Q: The target is a DUF4326 domain-containing protein from Frankiaceae: MGAGETAVVRLPGLYQPYGPLLRHLRAAGLLVRIGRGTPWGNPYRLRPGASVDERAEVIAAYERDLLARPDLLARLPELRGRALGCWCAPLPCHGDVLARLANVAGQAGS

The starting minibinder is: SGVSAAERREIIRDVKQSFREGGFASEADAKRMAREFIRLYKRLLRGTSDPRARSIYTIIINGNEFWIRDPERFLATPDGEVDANQ

Computed backbone of the complex, before any changes:
């Protein structure tokens, strides 16, 4: 489909080679941090070395929690066209949930 | 528009600095990363109708495309003239 979307961007890329550019996006309001300490943060923890299945369960729990938060759901369209900064990329993470749901929310699906 | 000439120069400077300081193993690796960056910013561009955001993403895309075509020339071109060399 390729329609206008948001995408998860790995925050470690801020160190090399794309650090200056990601900082520029943040200053311009085009980088949304989604880690702990933000409204988008994932409260469900993964142990180091967690299996693929354990990671999937945490992500599913995050999605269920998000779907029960109408205040956050109403804000999902704000994420479209902005990069979502996450420390966990390219591993699957809660940012994938946010990106997917923001894209659906931005399509007037009435 | 919504992006000043000064801001455009800053964005191009940041793109250049990413390639100057990137620590890539080879030019081919750097070009591979530039193509991934272009794909990322094209997705973001499609996600917004805000003219300022669209201008910023377009500048970044064009800069990475210019670098891929001719890295040495891109780095040598004054920051304010990069878009003129599309």

All structures and binding effects discussed here are computed, not measured.

Binder S18, in helix 1, hydrogen-bonds to the backbone of target P17 and rests against target Y18. Would S18N likely compromise the binder's hold?

A: Unlikely; the predicted hold tightens, and S18N is carried forward. The asparagine only grazes target L21, so its contacts do not explain the gain.

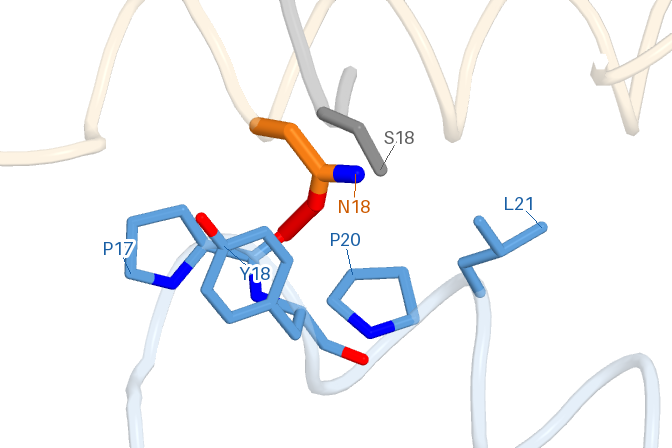
S18N is shown near target P17, Y18, P20 and L21, with the old side chain gray, the new one orange and target residues blue. Throughout, dashed lines are the polar contacts of just the one model drawn; only those that persist from model to model count as bonds in the text.

Q: In helix 1, binder E7 hydrogen-bonds to target H24, I11 leans on that histidine, and D14 meets target P20 and L21. In helix 2, R46 brushes target G2, G4 and E5. Should we expect E7K/I11N/D14S/R46E to improve the binder?

A: No, expect a large decline. This mutant cannot be placed reliably on the target. Disrupted packing around target H24 may contribute, but no single edit can be blamed.

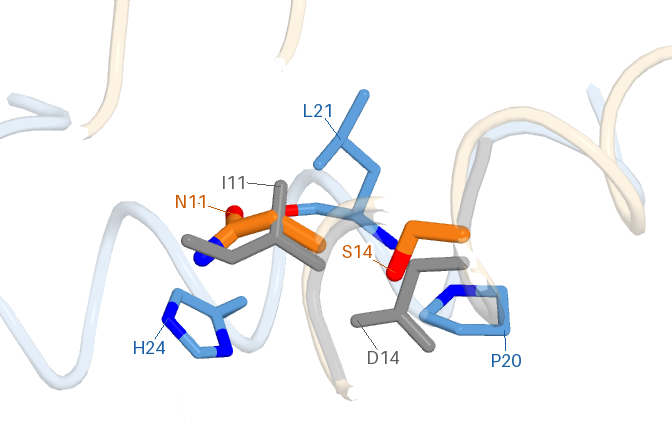
D14S and I11N are overlaid on the earlier pose beside target P20, L21 and H24.

Q: Binder R43, in helix 2, grazes target A7. In helix 3, R52 grazes target A28, A53 and Y57 lie against target L30, and Y57 also contacts and hydrogen-bonds to target G81. Weaker or stronger with R43L/R52P/A53G/Y57F?

A: Much weaker in the prediction, with no dependable bound arrangement. Proline and glycine could destabilize helix 3, and phenylalanine lacks tyrosine's hydroxyl, but these effects are not separated here.

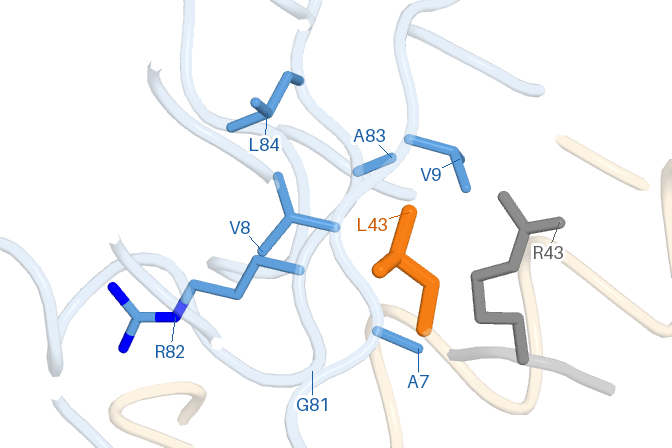
R43L is overlaid on the earlier pose near target A7, V9, R82 and A83.

Q: Binder L40, in helix 2, sits against V9 on a target strand. Does L40V retain, exceed or fall short of the binding of the best design so far?

A: It is predicted to fall far short. Valine only skims target A7 and V9, suggesting that the shorter side chain reaches the strand poorly in this design.

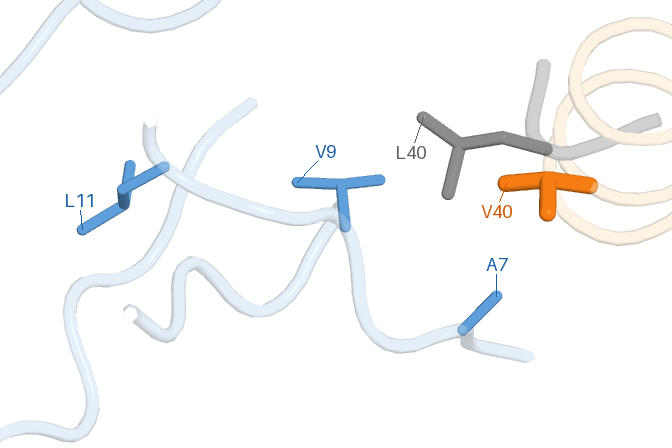
L40V is shown with target A7, V9 and L11.

Q: Binder Y57 touches target L30 and G81 and hydrogen-bonds to that glycine's backbone. Is Y57F alone expected to keep, gain or lose binding?

A: It is expected to lose a great deal, and no clear binding mode emerges. Only the hydroxyl is removed, so its bond to the target backbone is probably an important anchor.

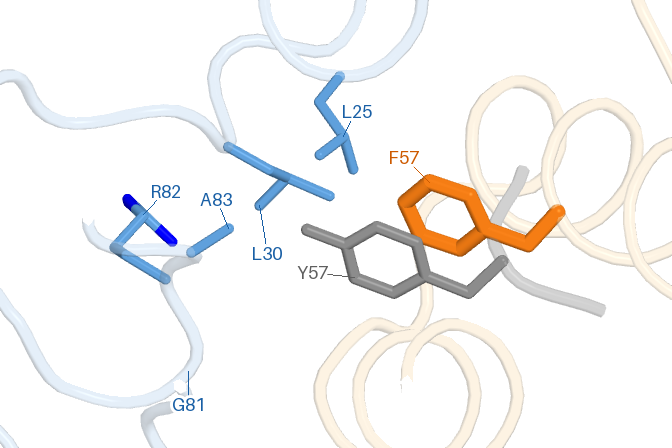
Y57F is shown with target L25, L30 and G81.

Q: Binder Y41, in helix 2, rests on target L25. Would Y41R likely compromise the hold?

A: Yes, severely, according to the prediction, which leaves the binder's position uncertain. A charged side chain probably suits this leucine-rich surface poorly.

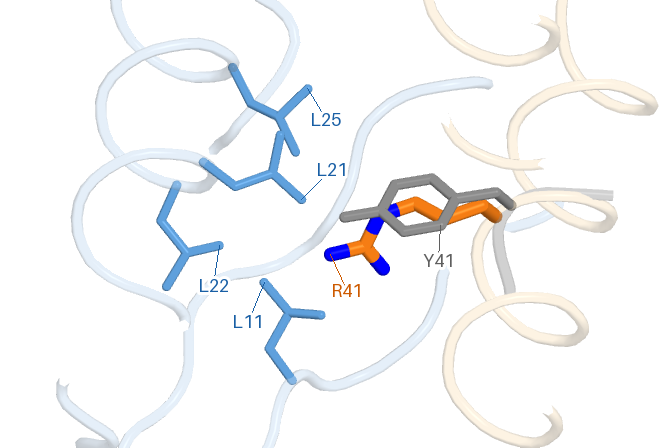
Y41R is overlaid on the earlier pose near target L21, L22 and L25.

Q: Binder E7 bonds to target H24, and R46 brushes the target's N-terminal loop. L44, in helix 2, meets target R82 and A83, while I60, in helix 3, meets target L21. Should we expect improvement from E7Y/L44V/R46E/I60A?

A: No, expect a steep decline. The binder sits differently, with Y7 on target P20, V44 on target L30, A60 still on target L21 and E46 without a steady partner. Shrinking two hydrophobic side chains may undermine the original fit, though the edits are not isolated.

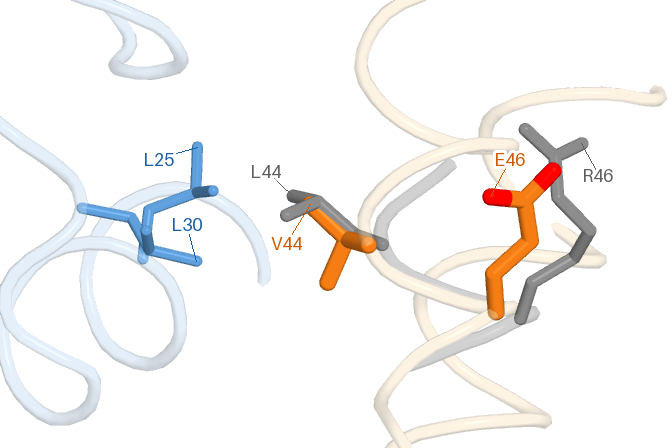
L44V and R46E appear near target L25 and L30, with the old binder overlaid on the new pose.

Q: Binder F24 lies in a loop and has no lasting target contact in the best design so far. Weaker or stronger with F24Y?

A: Far weaker, as computed. Tyrosine makes no lasting contact either, so the contacts leave this result unexplained.

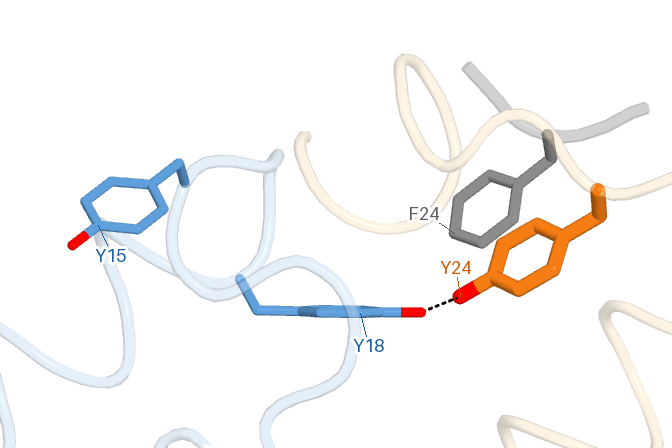
F24Y is shown with target Y15 and Y18.

Q: Binder R43 lightly touches target A7. Does R43I retain, exceed or fall short of the binding of the best design so far?

A: It falls short in the prediction. Isoleucine only brushes target E5 and A7, and binder Q17 loses its contact with target P20. A long, positive side chain may better suit a loop carrying the acidic E5.

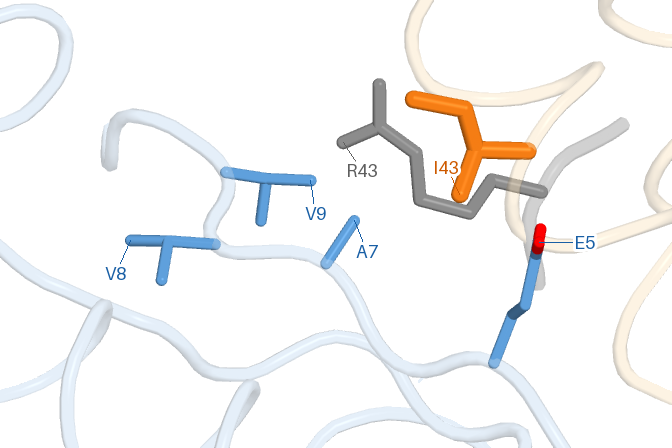
R43I is shown with target E5, A7 and V9.

Q: Binder E7 bonds to target H24, and I56, in helix 3, lies on target L30. G47, ending helix 2, grazes target E5, R80 and G81, and T48, in the following loop, grazes that same G81. Would E7L/G47A/T48I/I56V keep, gain or lose binding?

A: A heavy loss is predicted, without a trustworthy placement. Losing the hydrogen bond or crowding the end of helix 2 could matter, but the cause is unresolved.

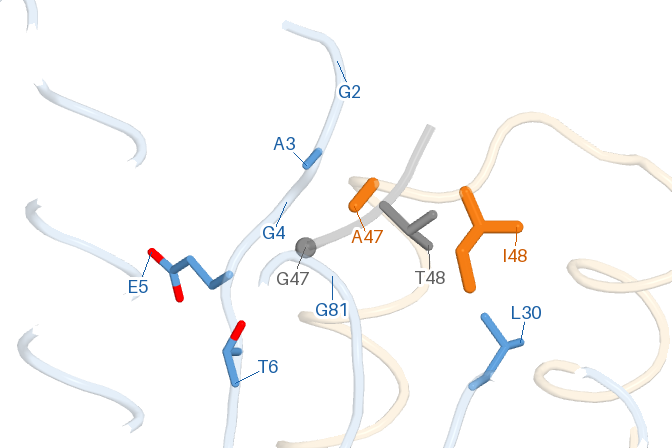
G47A and T48I are shown with target E5, L30 and G81.

Q: Binder D14 lies against P20 and L21 on a target helix. Would D14F likely compromise the hold?

A: Yes, the modelled hold is far weaker, and the binder finds no convincing position. Although the patch is hydrophobic, a rigid aromatic ring may be too bulky for it.

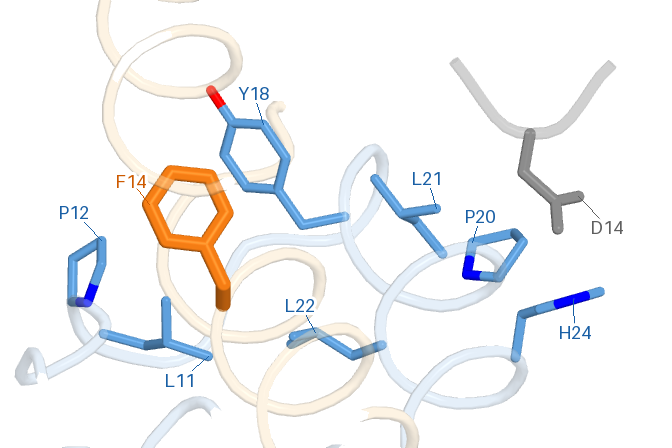
D14F is overlaid on the earlier pose near target P20, L21 and H24.

Q: Binder L40 contacts target V9. If we introduce L40Q, should we expect improvement?

A: No, expect a decline. Glutamine keeps that contact and hydrogen-bonds to the backbone of target V8, while binder L44 picks up target A7. However, binder Y57 no longer packs against target G81. That loss, or the cost of burying a polar group, may outweigh the additions.

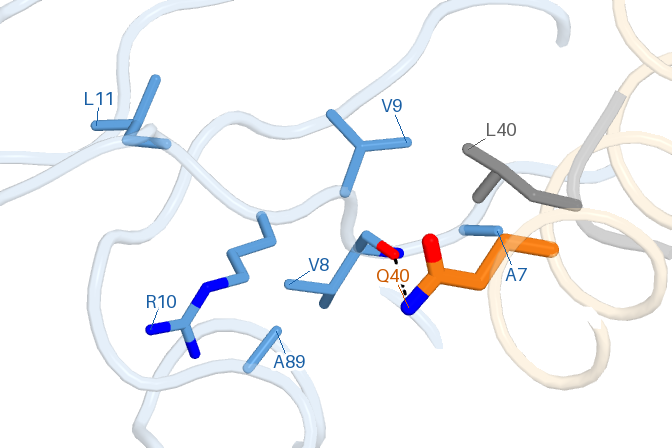
L40Q is shown with target A7, V8 and V9.

Q: Binder I56 leans on target L30. Weaker or stronger with I56K?

A: Much weaker by prediction, with no well-defined complex. Lysine probably puts a charge where the target leucine favors a nonpolar neighbor.

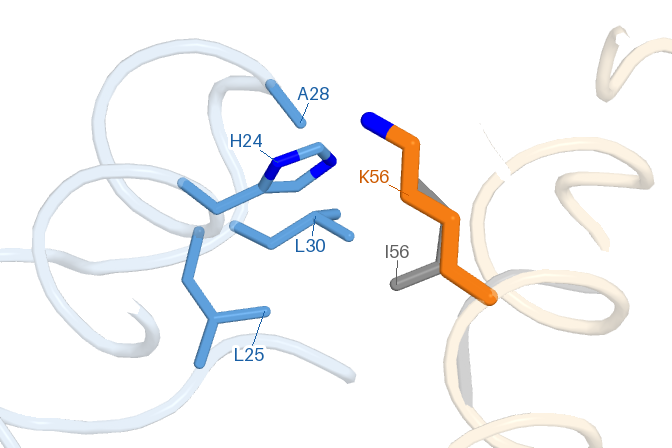
I56K is overlaid on the earlier pose near target L25, A28 and L30.

Q: Binder Y57 spans target L30 and the G81 backbone. Does Y57D retain, exceed or fall short of the binding of the best design so far?

A: Its computed binding falls far short, and its placement is unreliable. Aspartate has neither the ring nor the reach of tyrosine. Together with Y57F, this suggests that the site needs a hydroxyl held out on a long, aromatic side chain.

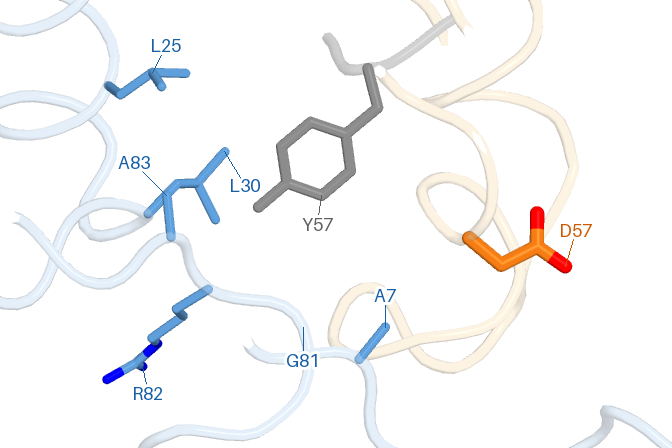
Y57D is overlaid on the earlier pose near target L25, L30 and G81.

Q: Binder R52 only just reaches target A28. Is R52I expected to keep, gain or lose binding?

A: It is expected to lose binding. The binder adopts another orientation, with isoleucine against target H24. The new hydrophobic group may encourage a less favorable fit.

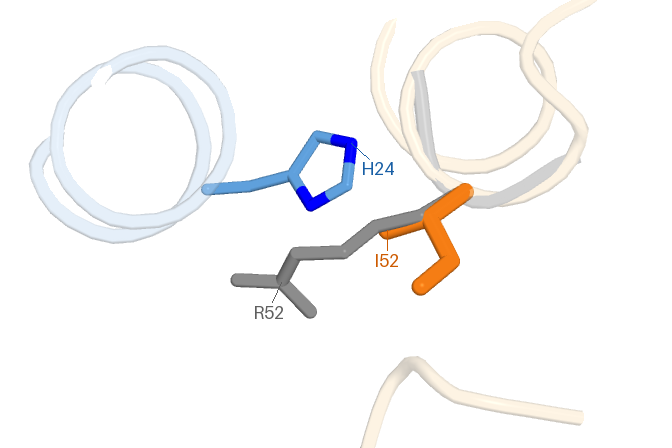
R52I appears beside target H24, with the old binder overlaid on the new pose.

Q: Binder A53 nestles against target L30. Would A53R likely compromise the hold?

A: Yes, a large loss is predicted, and no credible docking remains. There is probably too little room for a long, charged side chain where alanine fits.

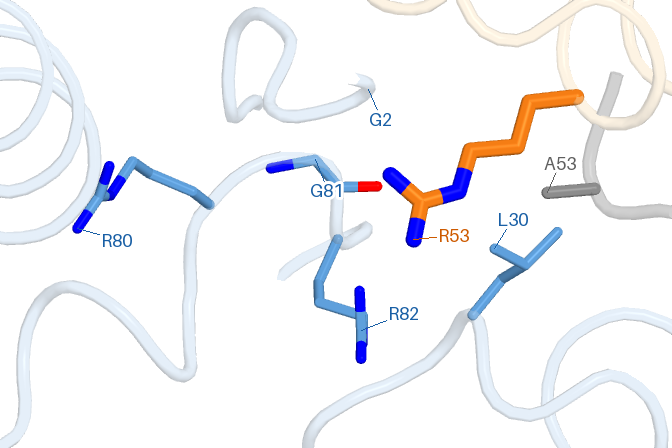
A53R is shown with target L30, R80, G81 and R82.

Q: Binder Y41 sits on target L25. If we introduce Y41L, should we expect the binder to improve?

A: Yes, improvement is expected, and Y41L joins S18N in the best design so far. Leucine itself only brushes L25, but binder F24, F37 and L44 gain contacts with target P17, L21 and A7, respectively. A smaller side chain that stays nonpolar, unlike arginine, may let its neighbors settle closer.

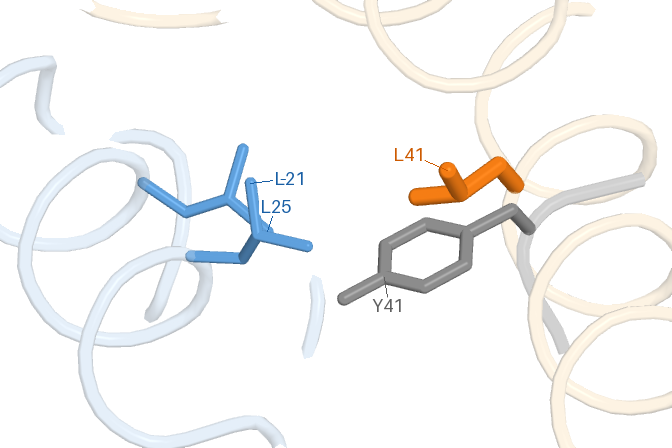
Y41L is shown with target L21 and L25.

Q: Binder D14 meets target P20 and L21. In helix 2, M33 lies on target P17 and Y18 with a backbone hydrogen bond to the latter, L40 meets target A7 and V9, and K42 has no steady partner. Weaker or stronger with D14L/M33Q/L40V/K42R?

A: Stronger, as predicted, and all four edits are carried forward. Binder L14 covers target P20, L21 and now H24. Q33 and V40 only graze their former partners, and R42 stays free of the target. Binder N64 gains a hydrogen bond to target Y18, while F37 loses target L21 and L44 loses target A7.

Leucine at 14 may fit the hydrophobic patch where phenylalanine seems too bulky, but no edit can take sole credit. Since L40V alone fares badly in the earlier design, its cost may be offset or altered by the other changes.

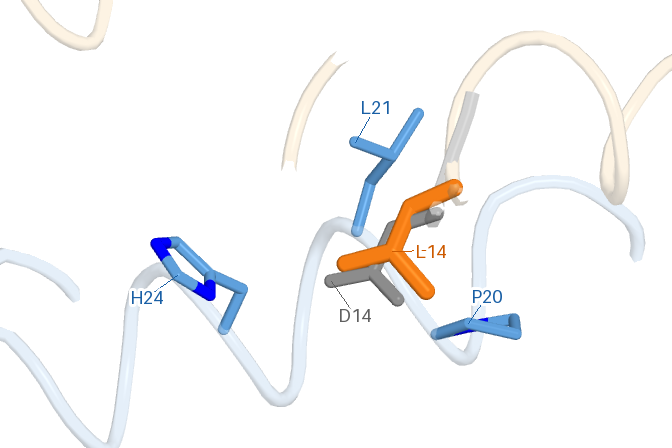
D14L is shown with target P20, L21 and H24.

Q: Binder L44 now sits among target T6, G81, R82 and A83. Does L44M retain, exceed or fall short of the binding of the best design so far?

A: It is predicted to fall short. Methionine keeps those partners except T6. Binder R46 also loses its hydrogen bond to the backbone of target G4, and Y57 its packing against target G81. Leucine's branched shape may better support the fit against both target loops.

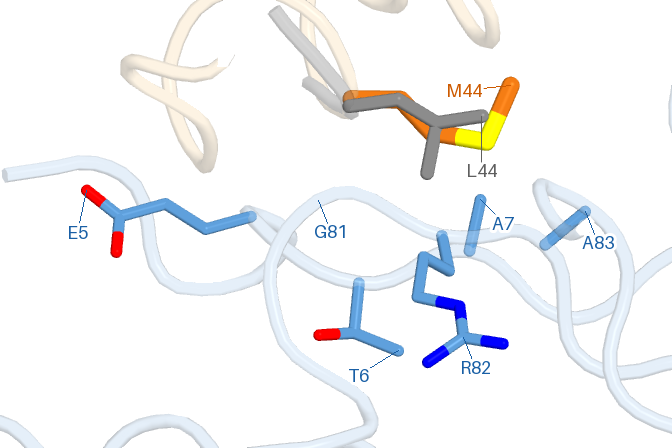
L44M is shown with target T6, G81, R82 and A83.

Q: Which design is best overall?

A: The one carrying D14L/S18N/M33Q/L40V/Y41L/K42R. It is predicted to bind far better than the start, and its interface is modelled with confidence.

Its sequence is: SGVSAAERREIIRLVKQNFREGGFASEADAKRQAREFIRVLRRLLRGTSDPRARSIYTIIINGNEFWIRDPERFLATPDGEVDANQ

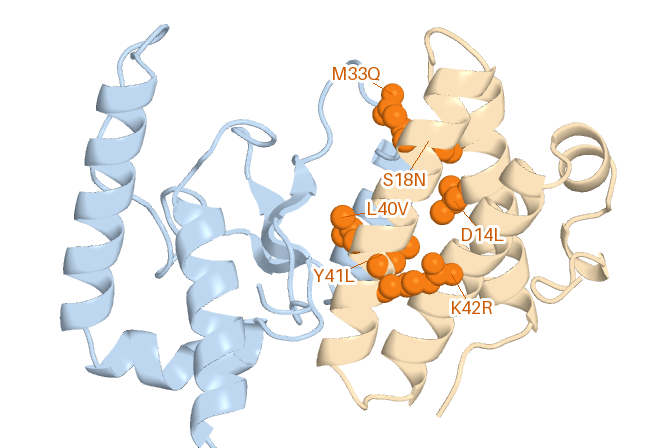
The final complex shows the target in pale blue and the binder in pale orange, with side chains that differ from the start as orange spheres.

Q: What does this target want from a binder?

A: The predictions favor closely fitted nonpolar side chains over the target's P20, L21, L22, L25 and L30. Binder L14, V15 and I60 gather around target L21, F37 meets target Y18 and L22, and A53, I56 and Y57 surround target L30. Binder position 53 appears to need a small residue, 56 a hydrophobic one, and 57 tyrosine, whose hydroxyl can reach the backbone of target G81. Leucine is preferred over tyrosine or arginine at 41, and over methionine at 44.

They also favor polar contacts around that core. Binder E7 hydrogen-bonds to target H24, with I11 packed alongside. Binder N18, A34 and N64 form hydrogen bonds with target Y18, and F24 rests on target P17 and Y18. Binder R43 and R46 bond to the backbone of the target's N-terminal loop.

The predictions disfavor charges at binder positions 41, 53, 56 and 57, phenylalanine at 14 or 57, tyrosine at 24, and isoleucine at 43 or 52. Valine at 40 fares well only alongside other edits, so it is no general preference of this target.